# Nanobody swaps at the surface of a DUF4258 protein

The target, a DUF4258 domain-containing protein from Bacillota: MNIVDIRNAITKCPIEYSAHCFKRMLERGITRANVIECINNGEIIEDYPLQVENKSAESFPSCLILGMRVADNTQIHVVVGYNGYKLLIISVYYPDLEHWSEDYKTRRK

The starting nanobody: QVQLQESGGGLVQAGGSLRLSCTTSGFISILLPESWFRQAPGEEREFVGEISPASGRTRYADSVKGRFTISRDNAKNTFYLQMNSLKTEDTAVYYCARGDNVYGSDSVSEYDPWGQGTQVTVSS

Here is the predicted structure of the unmutated complex.
Amino acid sequence: MNIVDIRNAITKCPIEYSAHCFKRMLERGITRANVIECINNGEIIEDYPLQVENKSAESFPSCLILGMRVADNTQIHVVVGYNGYKLLIISVYYPDLEHWSEDYKTRRK
Amino acid sequence: QVQLQESGGGLVQAGGSLRLSCTTSGFISILLPESWFRQAPGEEREFVGEISPASGRTRYADSVKGRFTISRDNAKNTFYLQMNSLKTEDTAVYYCARGDNVYGSDSVSEYDPWGQGTQVTVSS
């Protein structure tokens, strides 16, 4: 996936949040506006094309975006799916240094 | 909306084997880990193991290492817990769950959604 295409999708396509994603955003104090900021200022740090097809589940190409909440420059990870017609926000969380490099872009061993 | 459903629980004698399945419906992302937890009566849910769908890597709680194996059938969006050399201490309700971030965790708070659970009873 290309970050420019995802940014364009914000303005041209429906944006859906899963119910569990919204629940976690409320618990973590992350708003929909914060997610949009992160996509607009962020970069794709992991990219996964569609790898599974079956009739019991729908799969999208998905990626992990590292971006920032503008108000306080807090770095946020956003997991996004995009199929050309809608953008799905799958997960939103604060990365930590136990699992990530100091720049939050590389998984630690 | 993502839903998970466990199957395959039952009664088995100590030393025996059992295979659990977790079928996922709704949107699937291979970025998020898939895990098994268990809960004995009066206990908190405890981590059993997980698989990372993108890499296929697995990891396990120390109490089940060498006896339990997690695998995934990507065509069916189903992942499995193969339990061998079962002990009476393995008696619990087993839950499958999806991680809500891309790294693995032993903490129940890092997983949503969950299946409804399937009972495994190991008799002596």

The site spanned the target's strands, neighbouring loops and a basic helical patch at H20, K23, R24 and R28. The nanobody's CDR1 lay against target Y48, F60, S62 and I90, while CDR3 reached from the basic patch to target Y93, W100 and R107. Numbering runs sequentially along each chain and follows no antibody scheme. All structures and binding changes came from computation, with nothing measured. Each mutant was built on the best design so far, called the parent.

## 1. L31F, D100L and D112N

This triple mutant was a far poorer predicted binder and was dropped. In the parent, binder L31 sat against target Y48 and V79, D100 formed salt bridges with target R24 and R28, and D112 touched target H20. Removing acids beside a basic patch was a plausible cause, but the mutant could not be placed reliably, and no swap could be singled out.

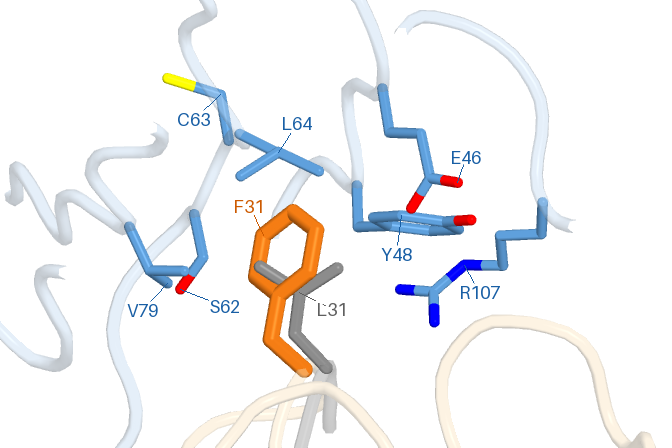
L31F near target Y48, S62, C63 and V79, with the old side chain gray, the new one orange and target residues blue. In every panel, a dashed line is a polar contact in that particular model; some don't hold up in repeat predictions, and the text doesn't count them.

## 2. A54S

A54S left predicted binding about the same, so the parent stayed. Alanine and serine both rested on target Y48 from CDR2, and the added hydroxyl found no new partner.

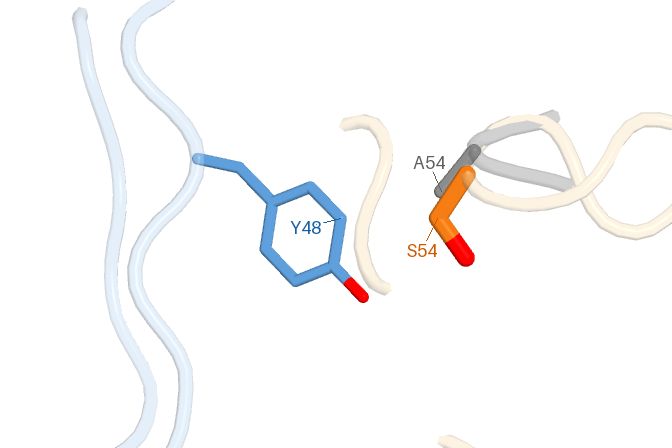
A54S beside target Y48.

## 3. S109D

The CDR3 swap S109D made no appreciable difference to predicted stability and was not kept. The backbone hydrogen bond to target R24 persisted, but the new acid formed no salt bridge. Elsewhere, binder D112 paired with target K23 and binder Q1 bonded to target A19, without evident benefit.

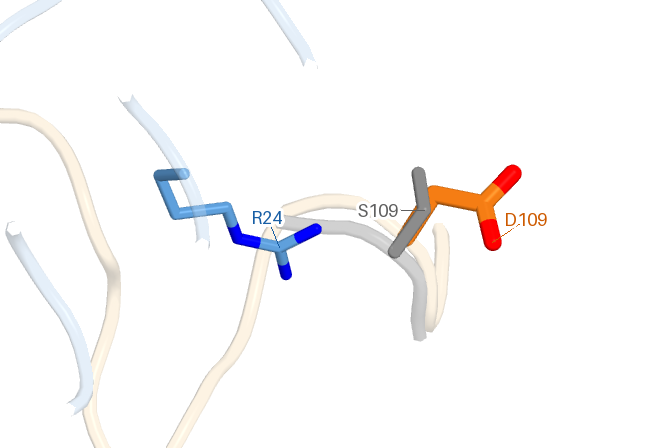
S109D beside target R24.

## 4. P113A

With P113A, the mutant was predicted to bind much like the parent, which was retained. This CDR3 proline had only grazed target H20, and alanine made no lasting contact. Binder Y111 also lost its backbone hydrogen bond to target R24, apparently at little cost.

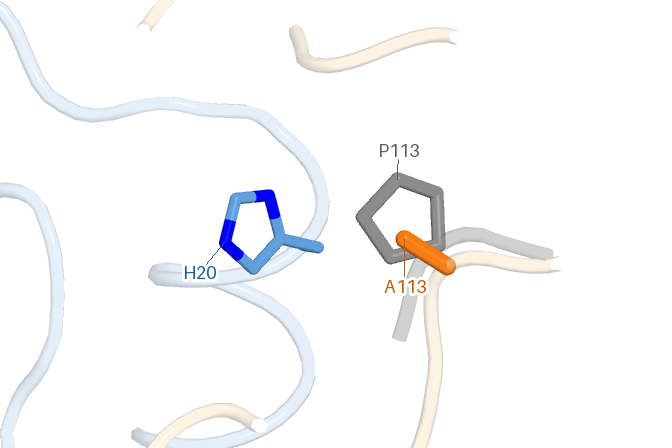
P113A near target H20.

## 5. F27L

F27L was predicted neither to stabilize nor to destabilize the complex and was set aside. The CDR1 phenylalanine had covered target F60, L88 and I90. Leucine still reached F60 and L88, suggesting that a smaller hydrophobic side chain could serve this patch.

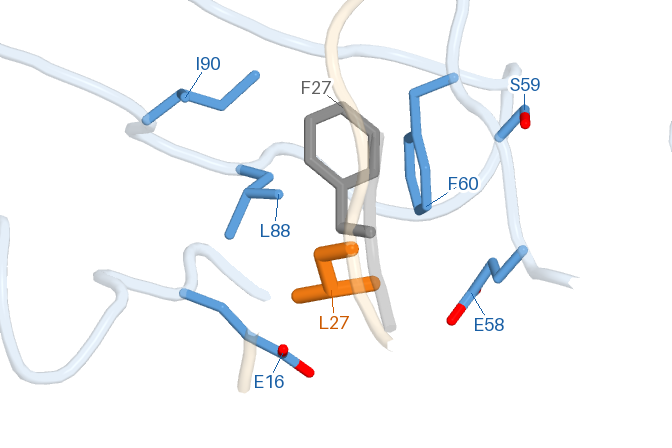
F27L among target F60, L88 and I90.

## 6. I30F

I30F gave a better predicted binder, which became the parent. In CDR1, isoleucine had touched target Y48 and Q51, whereas phenylalanine lay against target Y48, L50 and V52. The broader ring probably covered more nonpolar surface, outweighing the contact lost between binder L31 and target V79.

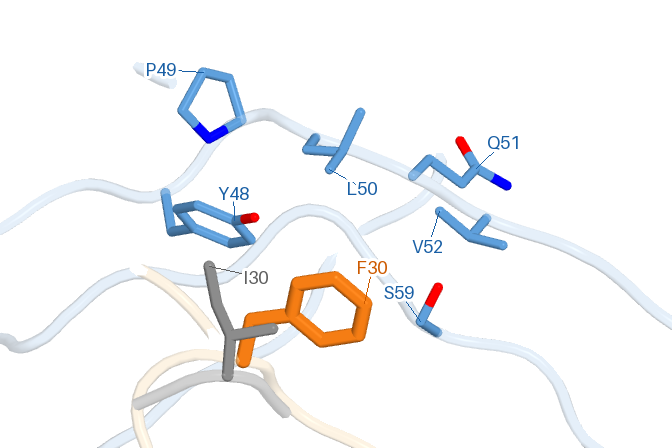
I30F with target Y48, L50, Q51 and V52.

## 7. D100Q

D100Q was predicted to destabilize the complex and was discarded. Glutamine preserved the backbone hydrogen bond to target S91 but gave up the packing against target R24 and the salt bridges to R24 and R28. A neutral amide cannot balance arginine's charge, so lost ion pairing was the likeliest cause, although packing also shifted elsewhere.

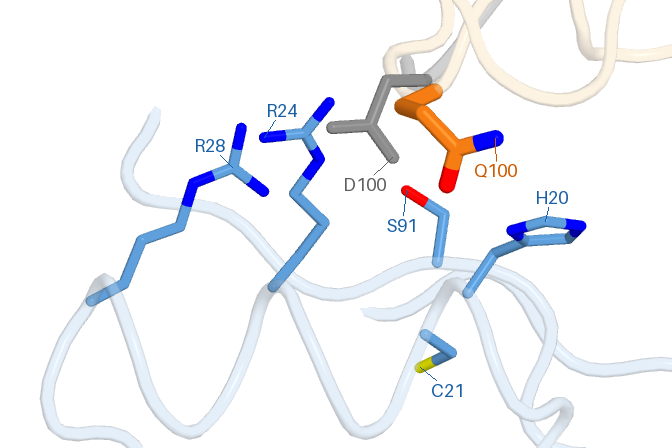
D100Q with target R24, R28 and S91.

## 8. V102A

Predicted binding was essentially unchanged by V102A, and valine stayed. Alanine no longer reached target L64 and W100, but it kept the backbone bond to target R107 and gained packing and a backbone bond at target Y93. These gains, with a new backbone bond from binder G104 to target H99, may have offset the loss.

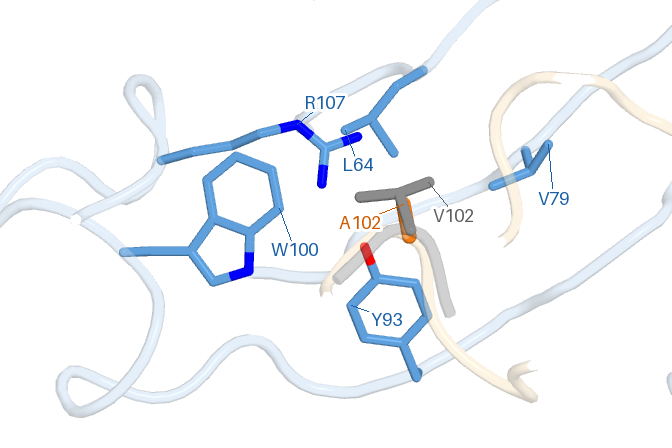
V102A among target L64, Y93, W100 and R107.

## 9. L31F

On its own, L31F was about as good a predicted binder as the parent and was not adopted. The ring kept target Y48 and S62 and exchanged C63 for V79. Other contacts came and went, with binder S29 losing its hydrogen bond to target S62. This tolerance pointed toward the acid swaps as the trouble in mutant 1, though the parent had since changed.

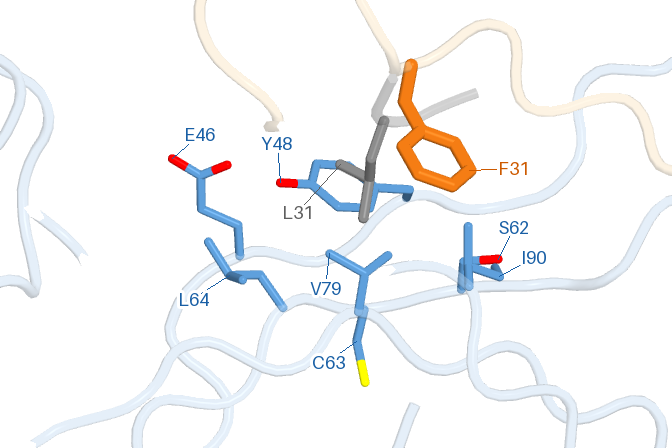
L31F among target Y48, S62, C63 and V79.

## 10. F27M

F27M had no clear effect on predicted stability, and the parent stood. Methionine met target F60 and L88 just as phenylalanine did in this parent. As with leucine, hydrophobic character seemed sufficient without an aromatic ring.

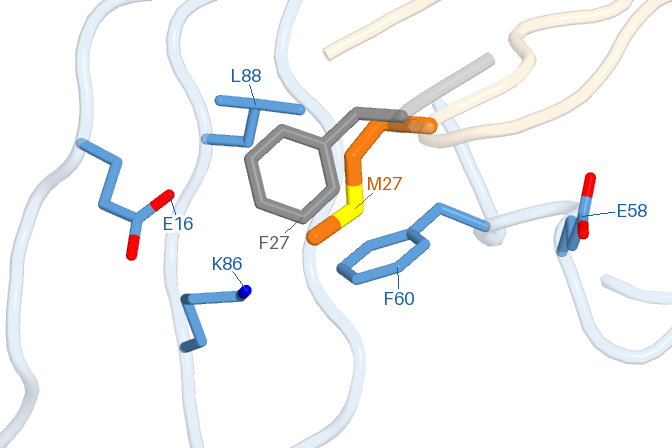
F27M beside target F60 and L88.

## 11. V102T

V102T was predicted to stabilize the complex and was carried forward. Threonine lost target W100 but retained the contact with target L64 and the backbone bond to R107, while packing against and hydrogen bonding to target Y93. It has valine's branched shape with a hydroxyl replacing a methyl, which probably let it engage the tyrosine while keeping bulk that alanine lacked.

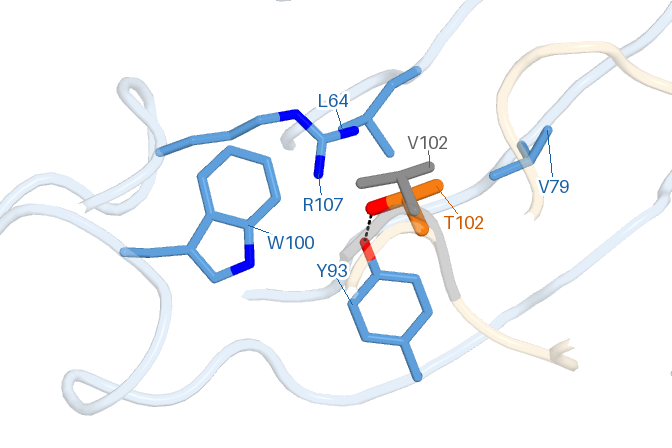
V102T among target L64, Y93, W100 and R107.

## 12. A54S, N101V and G104S

Together, A54S, N101V and G104S made a better predicted binder, and all three entered the parent. Their partners did not change: binder S54 lay on target Y48, binder V101 on target Y93, and binder S104 only brushed target H99. Binder Y111 gained a backbone bond to target R24. Valine may have suited the tyrosine ring better than a polar amide did, and A54S had been neutral earlier, but this mutant alone could not assign credit.

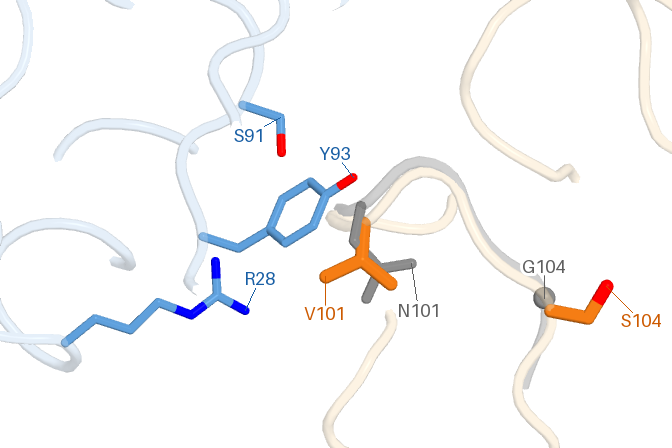
N101V and G104S with target R28, S91 and Y93.

## 13. S109K

S109K was neutral for predicted binding and was left out. The backbone bond to target R24 survived, as it had with aspartate. Tolerance of either charge fitted a contact made through the binder's main chain.

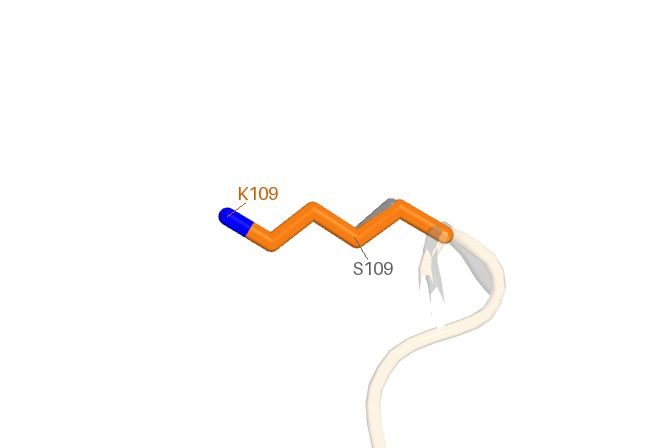
S109K, with no target residue near enough to draw.

## 14. S52W

The S52W mutant was neither a better nor a poorer predicted binder, so serine remained. Neither side chain held a lasting target contact from this CDR2 position. Binder I28 picked up target S59 while binder T102 lost its packing against target Y93, with no apparent net effect.

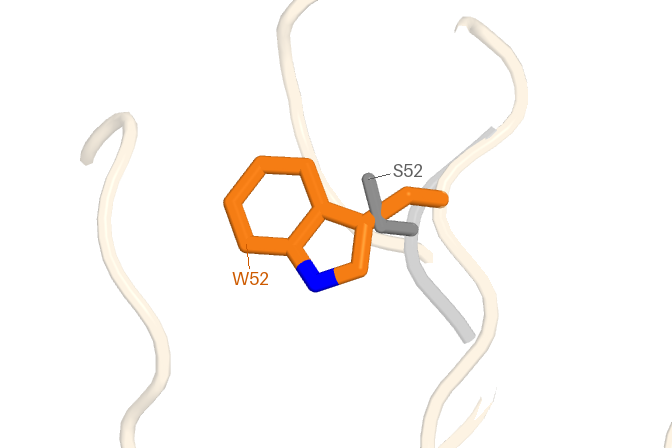
S52W, with no target residue within drawing range.

## 15. S29W, V101M and D112A

Combining S29W, V101M and D112A was predicted to destabilize the complex greatly, and the parent was kept. Binder S29 had hydrogen bonded to target S62 and touched I90, whereas tryptophan found no stable partner. Methionine still lay on target Y93.

In this parent, binder D112 hydrogen bonded to target H20, leaned on target R24 and formed a salt bridge with target K23. Alanine kept only packing against H20. The polar losses in both loops offered a reasonable explanation, but the swaps could not be separated.

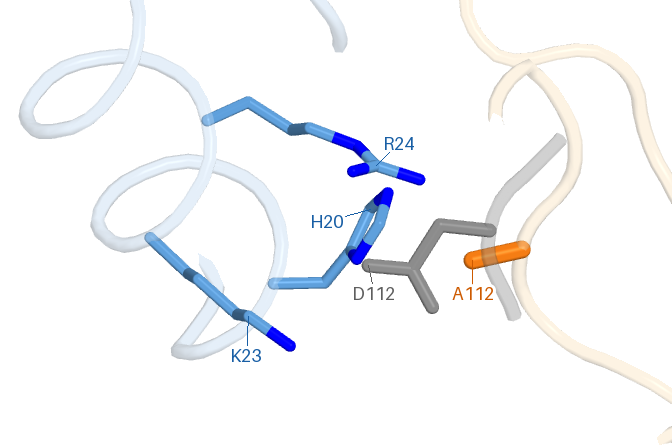
D112A with target H20, K23 and R24.

## 16. S29Q, D100Y and T102F

A far poorer predicted binder resulted from S29Q, D100Y and T102F, and none was kept. The model gave no trustworthy arrangement from which to read new contacts. The replaced side chains had bonded to target S62, the R24 and R28 pair, and Y93, respectively. Larger residues may have disrupted these short polar links, in unknown proportions.

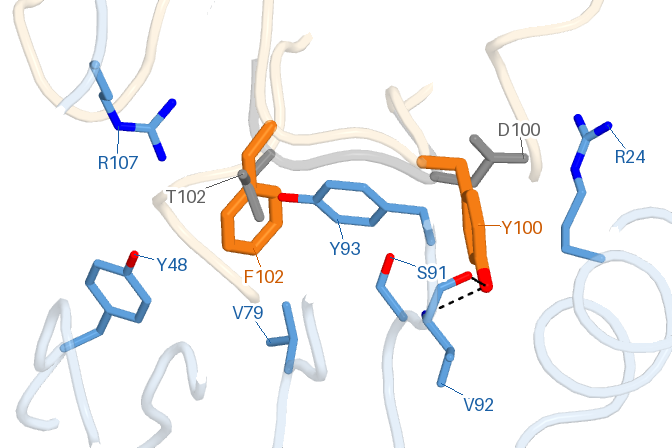
D100Y and T102F with target R24, S91, Y93 and R107.

## 17. R57S

R57S left predicted stability about where it was and was passed over. This CDR2 arginine had been near the like charge of target K109 in the starting design. In the current parent it had no persistent contact, nor did serine, so there was probably little repulsion to relieve.

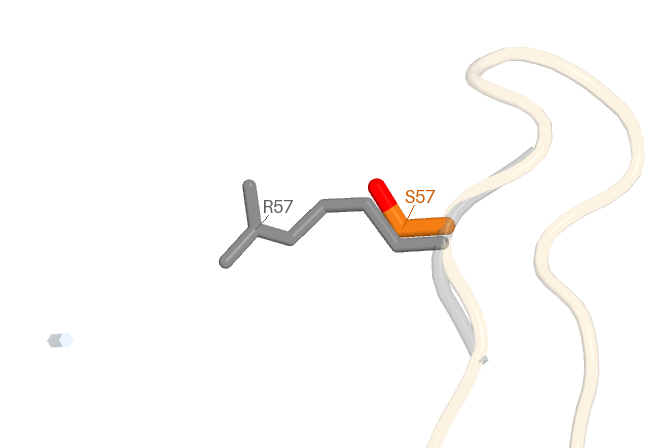
R57S, with no target residue close enough to show.

## 18. V101N

The reversion V101N was predicted to destabilize the complex strongly, so valine was retained. Both side chains lay against target Y93, and the contacts alone did not explain the gap. Burying an amide without a hydrogen-bond partner may have been costly. By isolating this position, the mutant supported N101V as an important part of the gain in mutant 12.

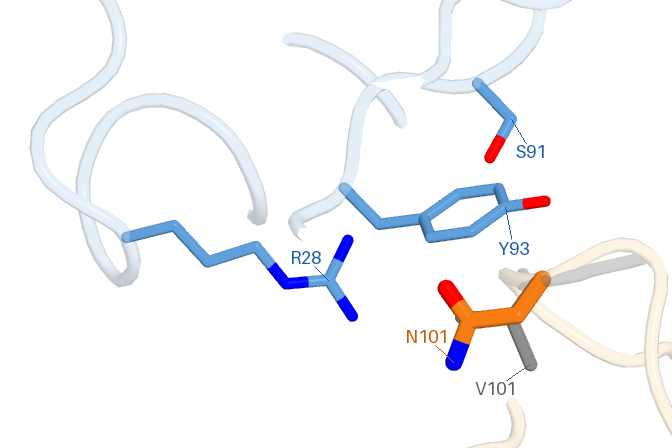
V101N with target R28, S91 and Y93.

## The final design and what the target favored

The best design was mutant 12: QVQLQESGGGLVQAGGSLRLSCTTSGFISFLLPESWFRQAPGEEREFVGEISPSSGRTRYADSVKGRFTISRDNAKNTFYLQMNSLKTEDTAVYYCARGDVTYSSDSVSEYDPWGQGTQVTVSS

It carried I30F, A54S, N101V, V102T and G104S and was a far better predicted binder than the start, although its interface was modelled with only moderate confidence.

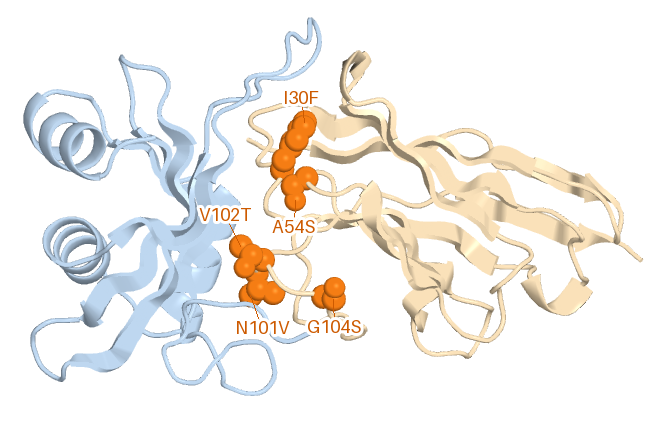
The final complex, with the target pale blue, the nanobody pale orange and side chains differing from the start as orange spheres.

In CDR3, the predictions favored aspartate at 100 facing target R24 and R28, valine at 101 against target Y93, and threonine at 102 hydrogen bonding to that same tyrosine. Binder D112 complemented target H20 and K23, although it was never changed alone.

In CDR1, they favored phenylalanine at 30 against target Y48 and accepted each hydrophobic residue tried singly at 27 and 31. A small hydroxyl at 29 appeared to suit target S62, on evidence from combined swaps only. The single swaps at binder positions 52, 54, 57, 109 and 113 offered no predicted gain.

The clearest things to avoid were neutralizing binder D100 and placing asparagine at 101. The predictions also disfavored combinations that replaced the short polar side chains at binder positions 29, 100, 102 and 112 with bulky or nonpolar ones.